Q: An arginine just short of the target's C-terminus meets a tryptophan on this 63-residue minibinder. The target is a Rieske (2Fe-2S) domain-containing protein from Nitritalea halalkaliphila.

Target: MLPEGQIKRVALGAKQVALVQHAGSFYAFETACPHRRADLSTGFISPEGSVVCPLHAYRFSLQDGRLLHGGSCSDLRTYPCRLTEEGLEIRL

Starting binder: QYYVYIEKEVPGGIIVDTYQLAIIDGKKTPIEITARKLSDDDDPWYRINIRPVEESEVPFKVV

Predicted structure:
């Protein structure tokens, strides 16, 4: 369905959300990096499960958005994902 | 690297389509991502569908 590690954008109402599959799980997060608002959908996913900002290589945990590497900024906003019998679902 | 958003009004809500490129089997492949809002609640869930599509189905040229 979604290729491993390729970050895509999805529109949920008026908000755009980044979506990625990593290690068999789906993760959703805000597209603007908390540091300088770079587009995280153009970044990449590290093997340990973080999104890496393309501008200054800040790293945020896919599971809870916690800043793992970088100077100082807010944590990344993440959104709940679930797989049901009906498919993949994301909540704002 | 390309995406386009199309809103459709259907029974039960609004569907938003996006078209983007993914690398599938080493080839740039257009994909359609749709999101259907599942309720009018304050914190709604959205159902996501992702499928590869033909170049004739996208509103842009794949280069």
């Amino acid at each position: 369905m979604l290729p491993e590690g390729q970050i895509k954008r999805v529109a949920l109402g008026a908000k755009q959300v980044a979506l990625v599959q990593h290690a068999g799980s789906f993760y959703a997060f805000e597209t603007a990096c908390p540091h300088r608002r770079a587009d995280l959908s153009t970044g990449f996913i590290s093997p340990e499960g973080s999104v890496v900002c393309p501008l200054h290589a800040y790293r945020f945990s896919l599971q809870d958005g916690r800043l793992l590497h970088g100077g100082s900024c807010s944590d990344l906003r993440t959104y709940p994902c679930r797989l049901t019998e009906e498919g993949l679902e994301i909540r704002l | 690297q390309y995406y386009v958003y199309i809103e459709k009004e259907v029974p039960g809500g609004i569907i938003v389509d996006t078209y983007q490129l993914a690398i599938i089997d080493g080839k740039k492949t257009p994909i359609e991502i749709t999101a259907r809002k599942l309720s009018d609640d304050d914190d709604p869930w959205y159902r996501i569908n992702i499928r590869p599509v033909e170049e004739s189905e996208v509103p842009f040229k794949v280069v």

How should I read the comparisons?

A: Structures and outcomes alike are computed rather than measured, so real binding may differ. Every change is to the binder, and each candidate builds on the best design so far.

Q: Binder Y5 touches target A11 and Q16, while L21, A22 and D43 meet target K8, P3 and R91 respectively. Would Y5T+L21I+A22P+D43K outcompete the starting design?

A: No, it is predicted to lose. T5 only grazes A11, and I21 and P22 lose steady contact, though K43 stays against R91. Proline may distort the binder's second strand, but its effect isn't isolated.

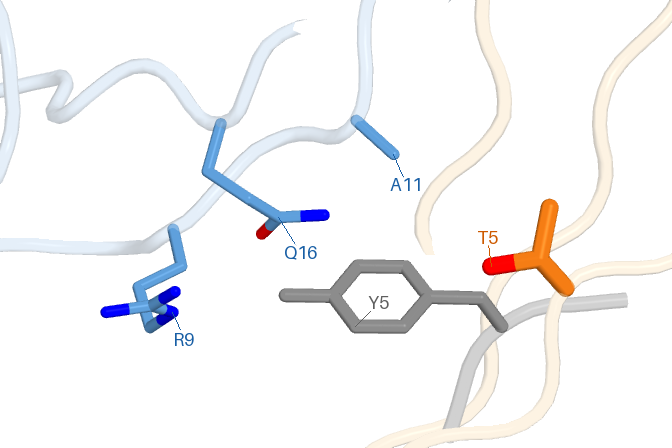
Y5T near target R9, A11 and Q16, with the old side chain gray, the new orange and the target blue. Throughout, dashed lines are the polar contacts of just the one model drawn; the text counts only contacts that most of the models share.

Q: Binder Q20 lies against target K8 and R9, and R47 forms a salt bridge with target E89. What does Q20N+R47K do to complex formation?

A: It is predicted to be unaffected. N20 keeps the hydrogen bond to R9's backbone, while K47 trades the bridge for a bond to target E86's backbone, suggesting the bridge is replaceable.

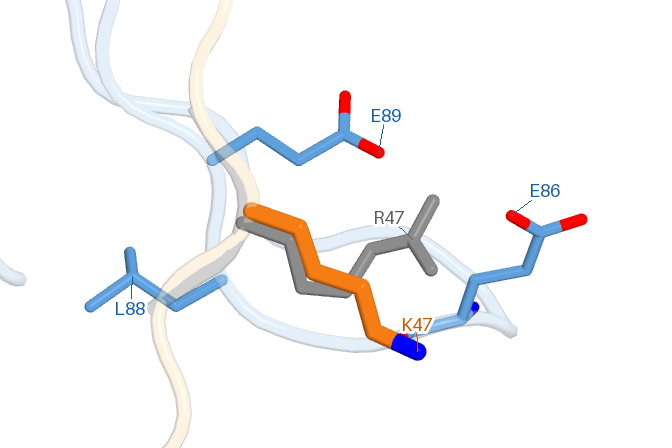
R47K beside target E86, L88 and E89.

Q: Binder Q20 and L21 meet target K8, A22 meets P3, and D43 meets R91. Does Q20R+L21V+A22T+D43E bind more tightly?

A: No, modelled binding is weaker. R20 puts positive charge near K8, and V21 and T22 lose steady contact. Repulsion and a loosened strand probably outweigh E43's new salt bridge with R91.

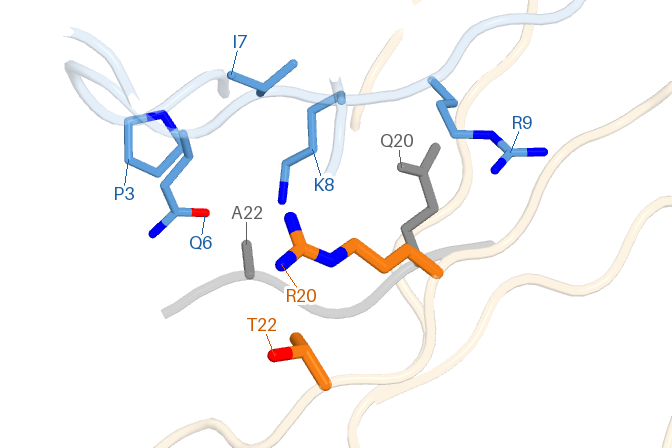
Q20R and A22T near target P3, Q6, K8 and R9.

Q: Binder Q20 and L21 contact target K8, L38 touches E89, and I48 rests against L88 and I90. What happens to binding with Q20T+L21M+L38G+I48E?

A: It is expected to fall sharply, and no reliable bound arrangement emerges. Placing glutamate's charge among hydrophobic side chains is a plausible cause, though the other changes may contribute.

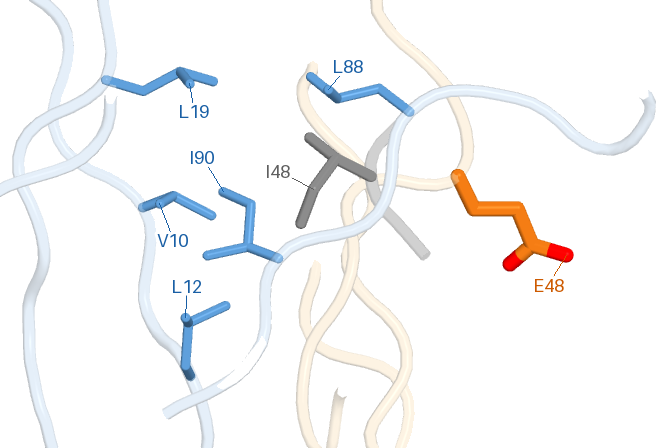
I48E laid onto the earlier design's pose, near target V10, L12, L19, L88 and I90.

Q: Binder A22 touches target P3, and Y46 lies against target L12 and L92. Would A22E+Y46T outcompete the best design so far?

A: No, it would be expected to lose. E22 gains a salt bridge with target K8, and T46 keeps its backbone bond to target I90 but leaves both leucines. Threonine is probably too short to cover them.

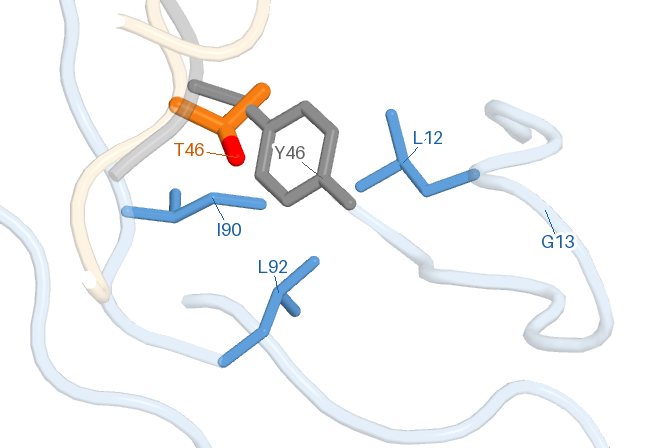
Y46T among target L12, G13, I90 and L92.

Q: Binder I23 leans on target Q6 and hydrogen-bonds to it through the backbone, while D43 touches target R91. How does I23N+D43Y affect complex formation?

A: The prediction leaves it about the same. N23 retains the bond, and Y43 only brushes target R91 and L92. Neither original side chain seems essential.

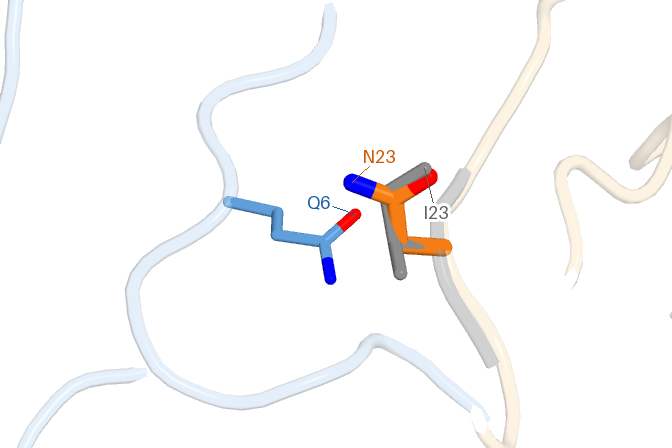
I23N beside target Q6.

Q: Binder I24 grazes target P3, while W45, on the fourth strand, spans target P80, R82, E89, I90 and R91. Does I24A+W45Y bind more tightly?

A: No, predicted binding is weaker. A24 has no stable contact, and Y45 keeps only the arginines. The smaller ring probably cannot cover the surface that tryptophan does.

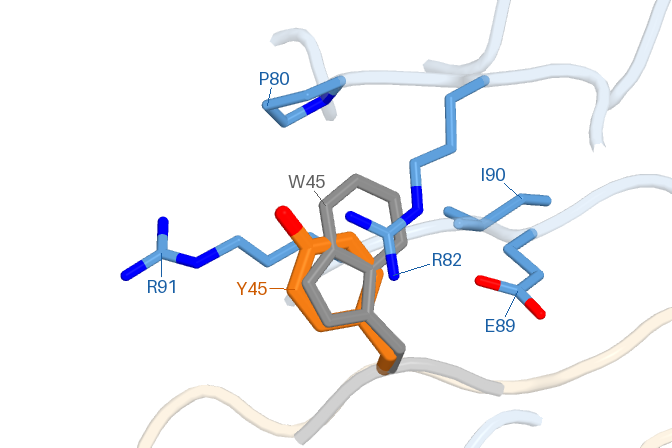
W45Y against target P80, R82, E89, I90 and R91.

Q: Binder V16 touches target A11, and the loop residue D43 touches target R91. What happens to binding with V16N+D43P?

A: It is expected to stay put. N16 keeps A11 and bonds to target G13's backbone, while P43 lies against target R91 and L92. Binder W45 loses target P80, perhaps offsetting those gains.

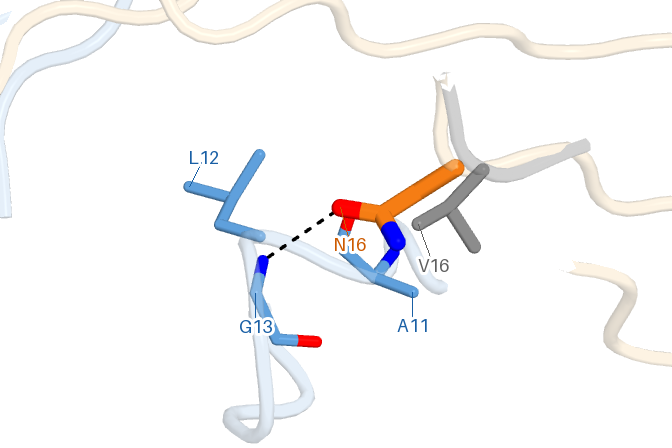
V16N near target A11, L12 and G13.

Q: Binder Q20 bonds to target R9's backbone, and I48 pairs backbones with target L88 while touching I90. Would Q20E+I48Y outcompete the best design so far?

A: No, it is predicted to lose heavily, with no dependable pose to inspect. Tyrosine may be too bulky and polar for this hydrophobic patch, although Q20E could share the blame.

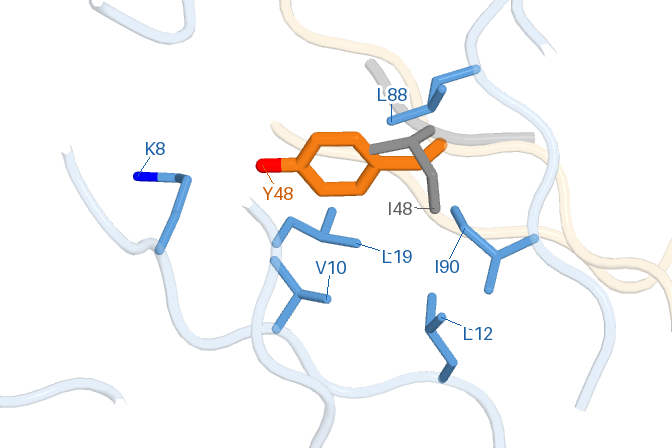
I48Y among target V10, L12, L19, L88 and I90.

Q: Binder Y5 touches target A11 and hydrogen-bonds to Q16, and L21's backbone bonds to target K8. What is the outlook for complex formation with Y5L+L21W?

A: It is predicted to be unaffected. L5 only skims A11 and Q16, so tyrosine there looks dispensable. W21 keeps the bond, presumably because its main chain does the work.

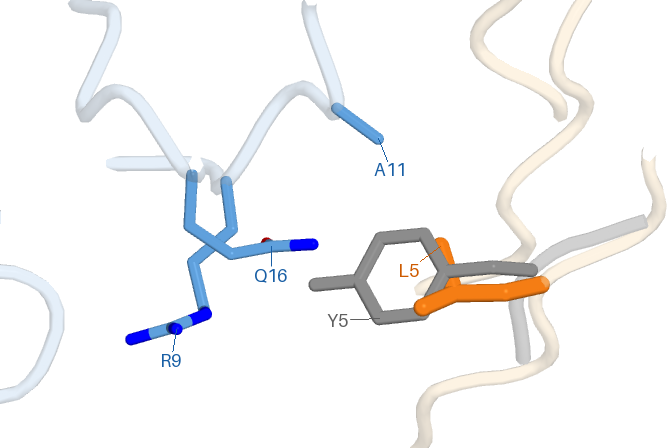
Y5L near target R9, A11 and Q16.

Q: Binder V16 rests on target A11, and I50 on target M1 and L2. Does V16T+I50Y bind more tightly?

A: Yes, it is predicted to, and it becomes the best design so far. T16 hydrogen-bonds to A11's backbone, and Y50 to M1's while still touching M1 and L2. Either new hydroxyl could explain the gain.

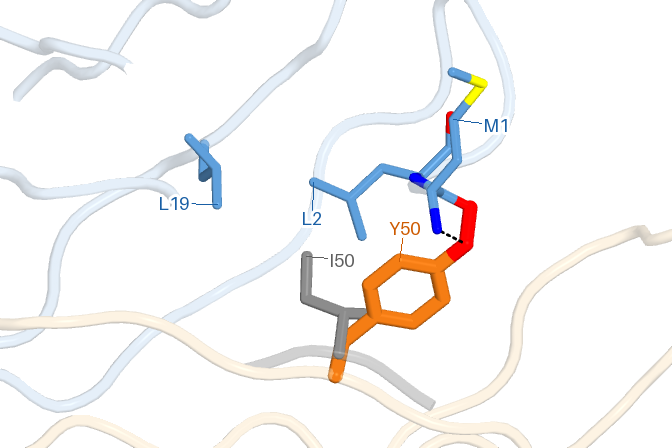
I50Y beside target M1, L2 and L19.

Q: In that design, binder Y2 and D17 lack steady contacts, D43 touches target R91, and Y50 meets target M1 and L2. What happens to binding with Y2F+D17H+D43N+Y50I?

A: It is expected to rise, so this candidate is carried forward. F2 settles against target R9 and Q16, N43 bonds to target L92's backbone, and H17 stays out of contact. Restored I50 touches only L2, so the bond to M1 seems unnecessary. The new F2 and N43 contacts may both help.

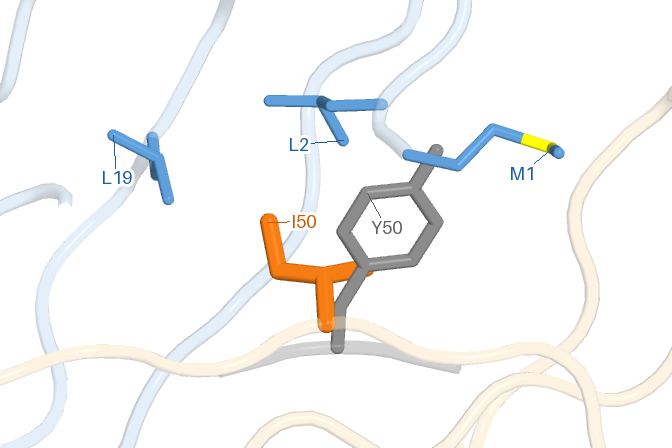
Y50I beside target M1, L2 and L19.

Q: Binder G13 and I14, on the second strand, have no lasting target contact. Would G13R+I14E outcompete this new design?

A: Plausibly not; they are modelled as evenly matched. Binder R13 finds no partner and E14 only grazes the target's G13, so the charges probably sit too far out to matter.

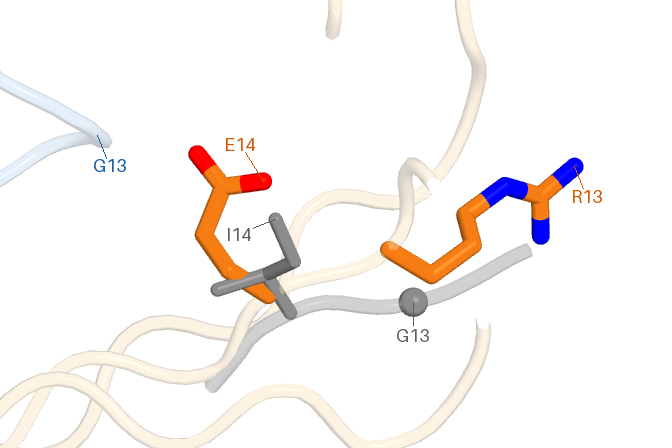
Binder changes I14E and G13R near target G13.

Q: Binder D42 and V58 lie in loops without steady target contact. How does D42P+V58A affect complex formation?

A: No real difference is predicted. Neither new residue engages the target, which likely explains the tolerance.

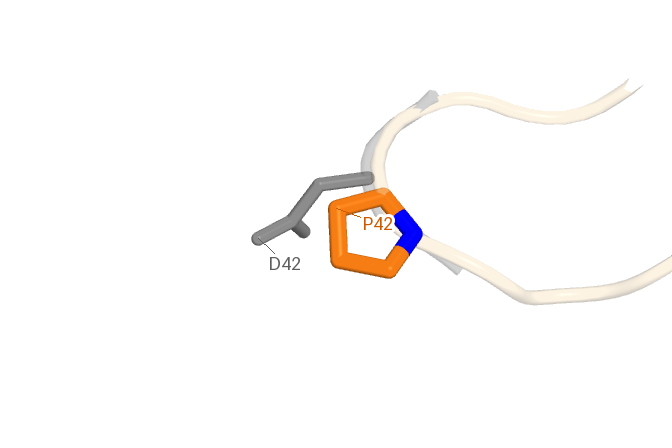
D42P, with no target residue close enough to draw.

Q: Binder F2 touches target R9 and Q16, A35 grazes V10 through L12, L38 touches E89, and P44 pairs backbones with L92. Does F2I+A35R+L38Q+P44H bind more tightly?

A: No, computed binding is far weaker. I2 and Q38 disengage, while H44 keeps its backbone bond. R35 reaches target L12 and A11's backbone, but binder T16 loses A11. Arginine may displace it, compounding the lost packing.

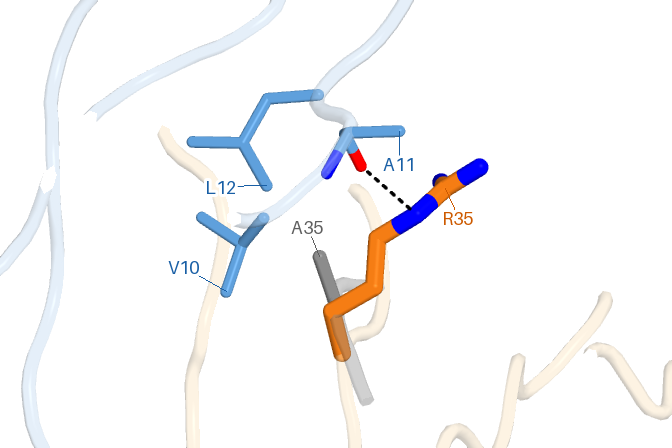
A35R beside target V10, A11 and L12.

Q: Binder T18 bonds to target R9's backbone and covers V10 and A11, while F2, A22 and L38 touch target R9, P3 and E89 respectively. What happens to binding with F2N+T18E+A22G+L38D?

A: It is expected to drop steeply. N2 and G22 make only glancing contact, and E18 bonds to A11's backbone as binder T16 lets go. D38 leaves E89, possibly through charge repulsion, though no single change can be blamed.

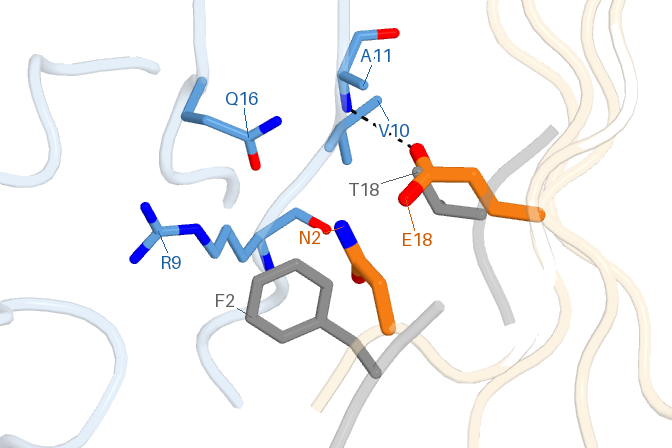
T18E and F2N near target R9, V10, A11 and Q16.

Q: Which design comes out best overall?

A: The one carrying Y2F+V16T+D17H+D43N, with isoleucine restored at position 50. It is predicted to bind better than the start, with a confidently modelled interface.

Its sequence: QFYVYIEKEVPGGIITHTYQLAIIDGKKTPIEITARKLSDDDNPWYRINIRPVEESEVPFKVV

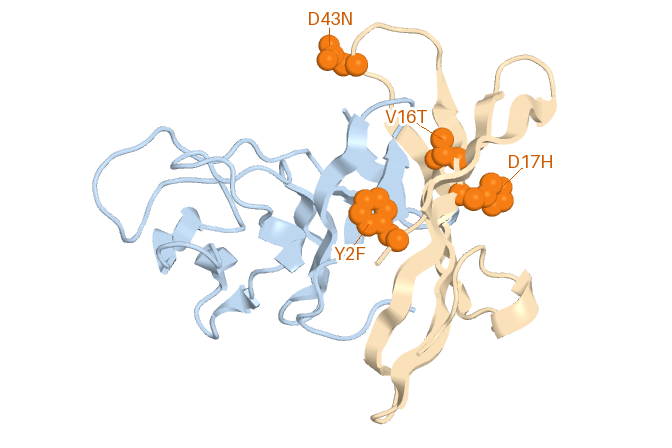
The final complex, with the target pale blue, the binder pale orange and side chains differing from the start as orange spheres.

Q: What does this target want from a binder?

A: The predictions favor hydrogen bonds along two stretches of target, Q6 to A11 and L88 to L92, supported by close packing. On the binder's fourth strand, that means a broad aromatic at W45, a ring at Y46 to cover target leucines, and an aliphatic I48. On the second, it means neutral hydrogen-bonding side chains at T16, T18 and Q20, a small A22, and intact backbone bonds from positions 21 and 23. Binder F2, L38 and N43 round out the favored interface, though position 43 tolerates variety.

The predictions argue against charge or bulk at binder position 48, smaller residues at 45 and 46, arginine at 20 or 35, and replacing A22 or L38. Because every candidate combines changes, these preferences remain inferences.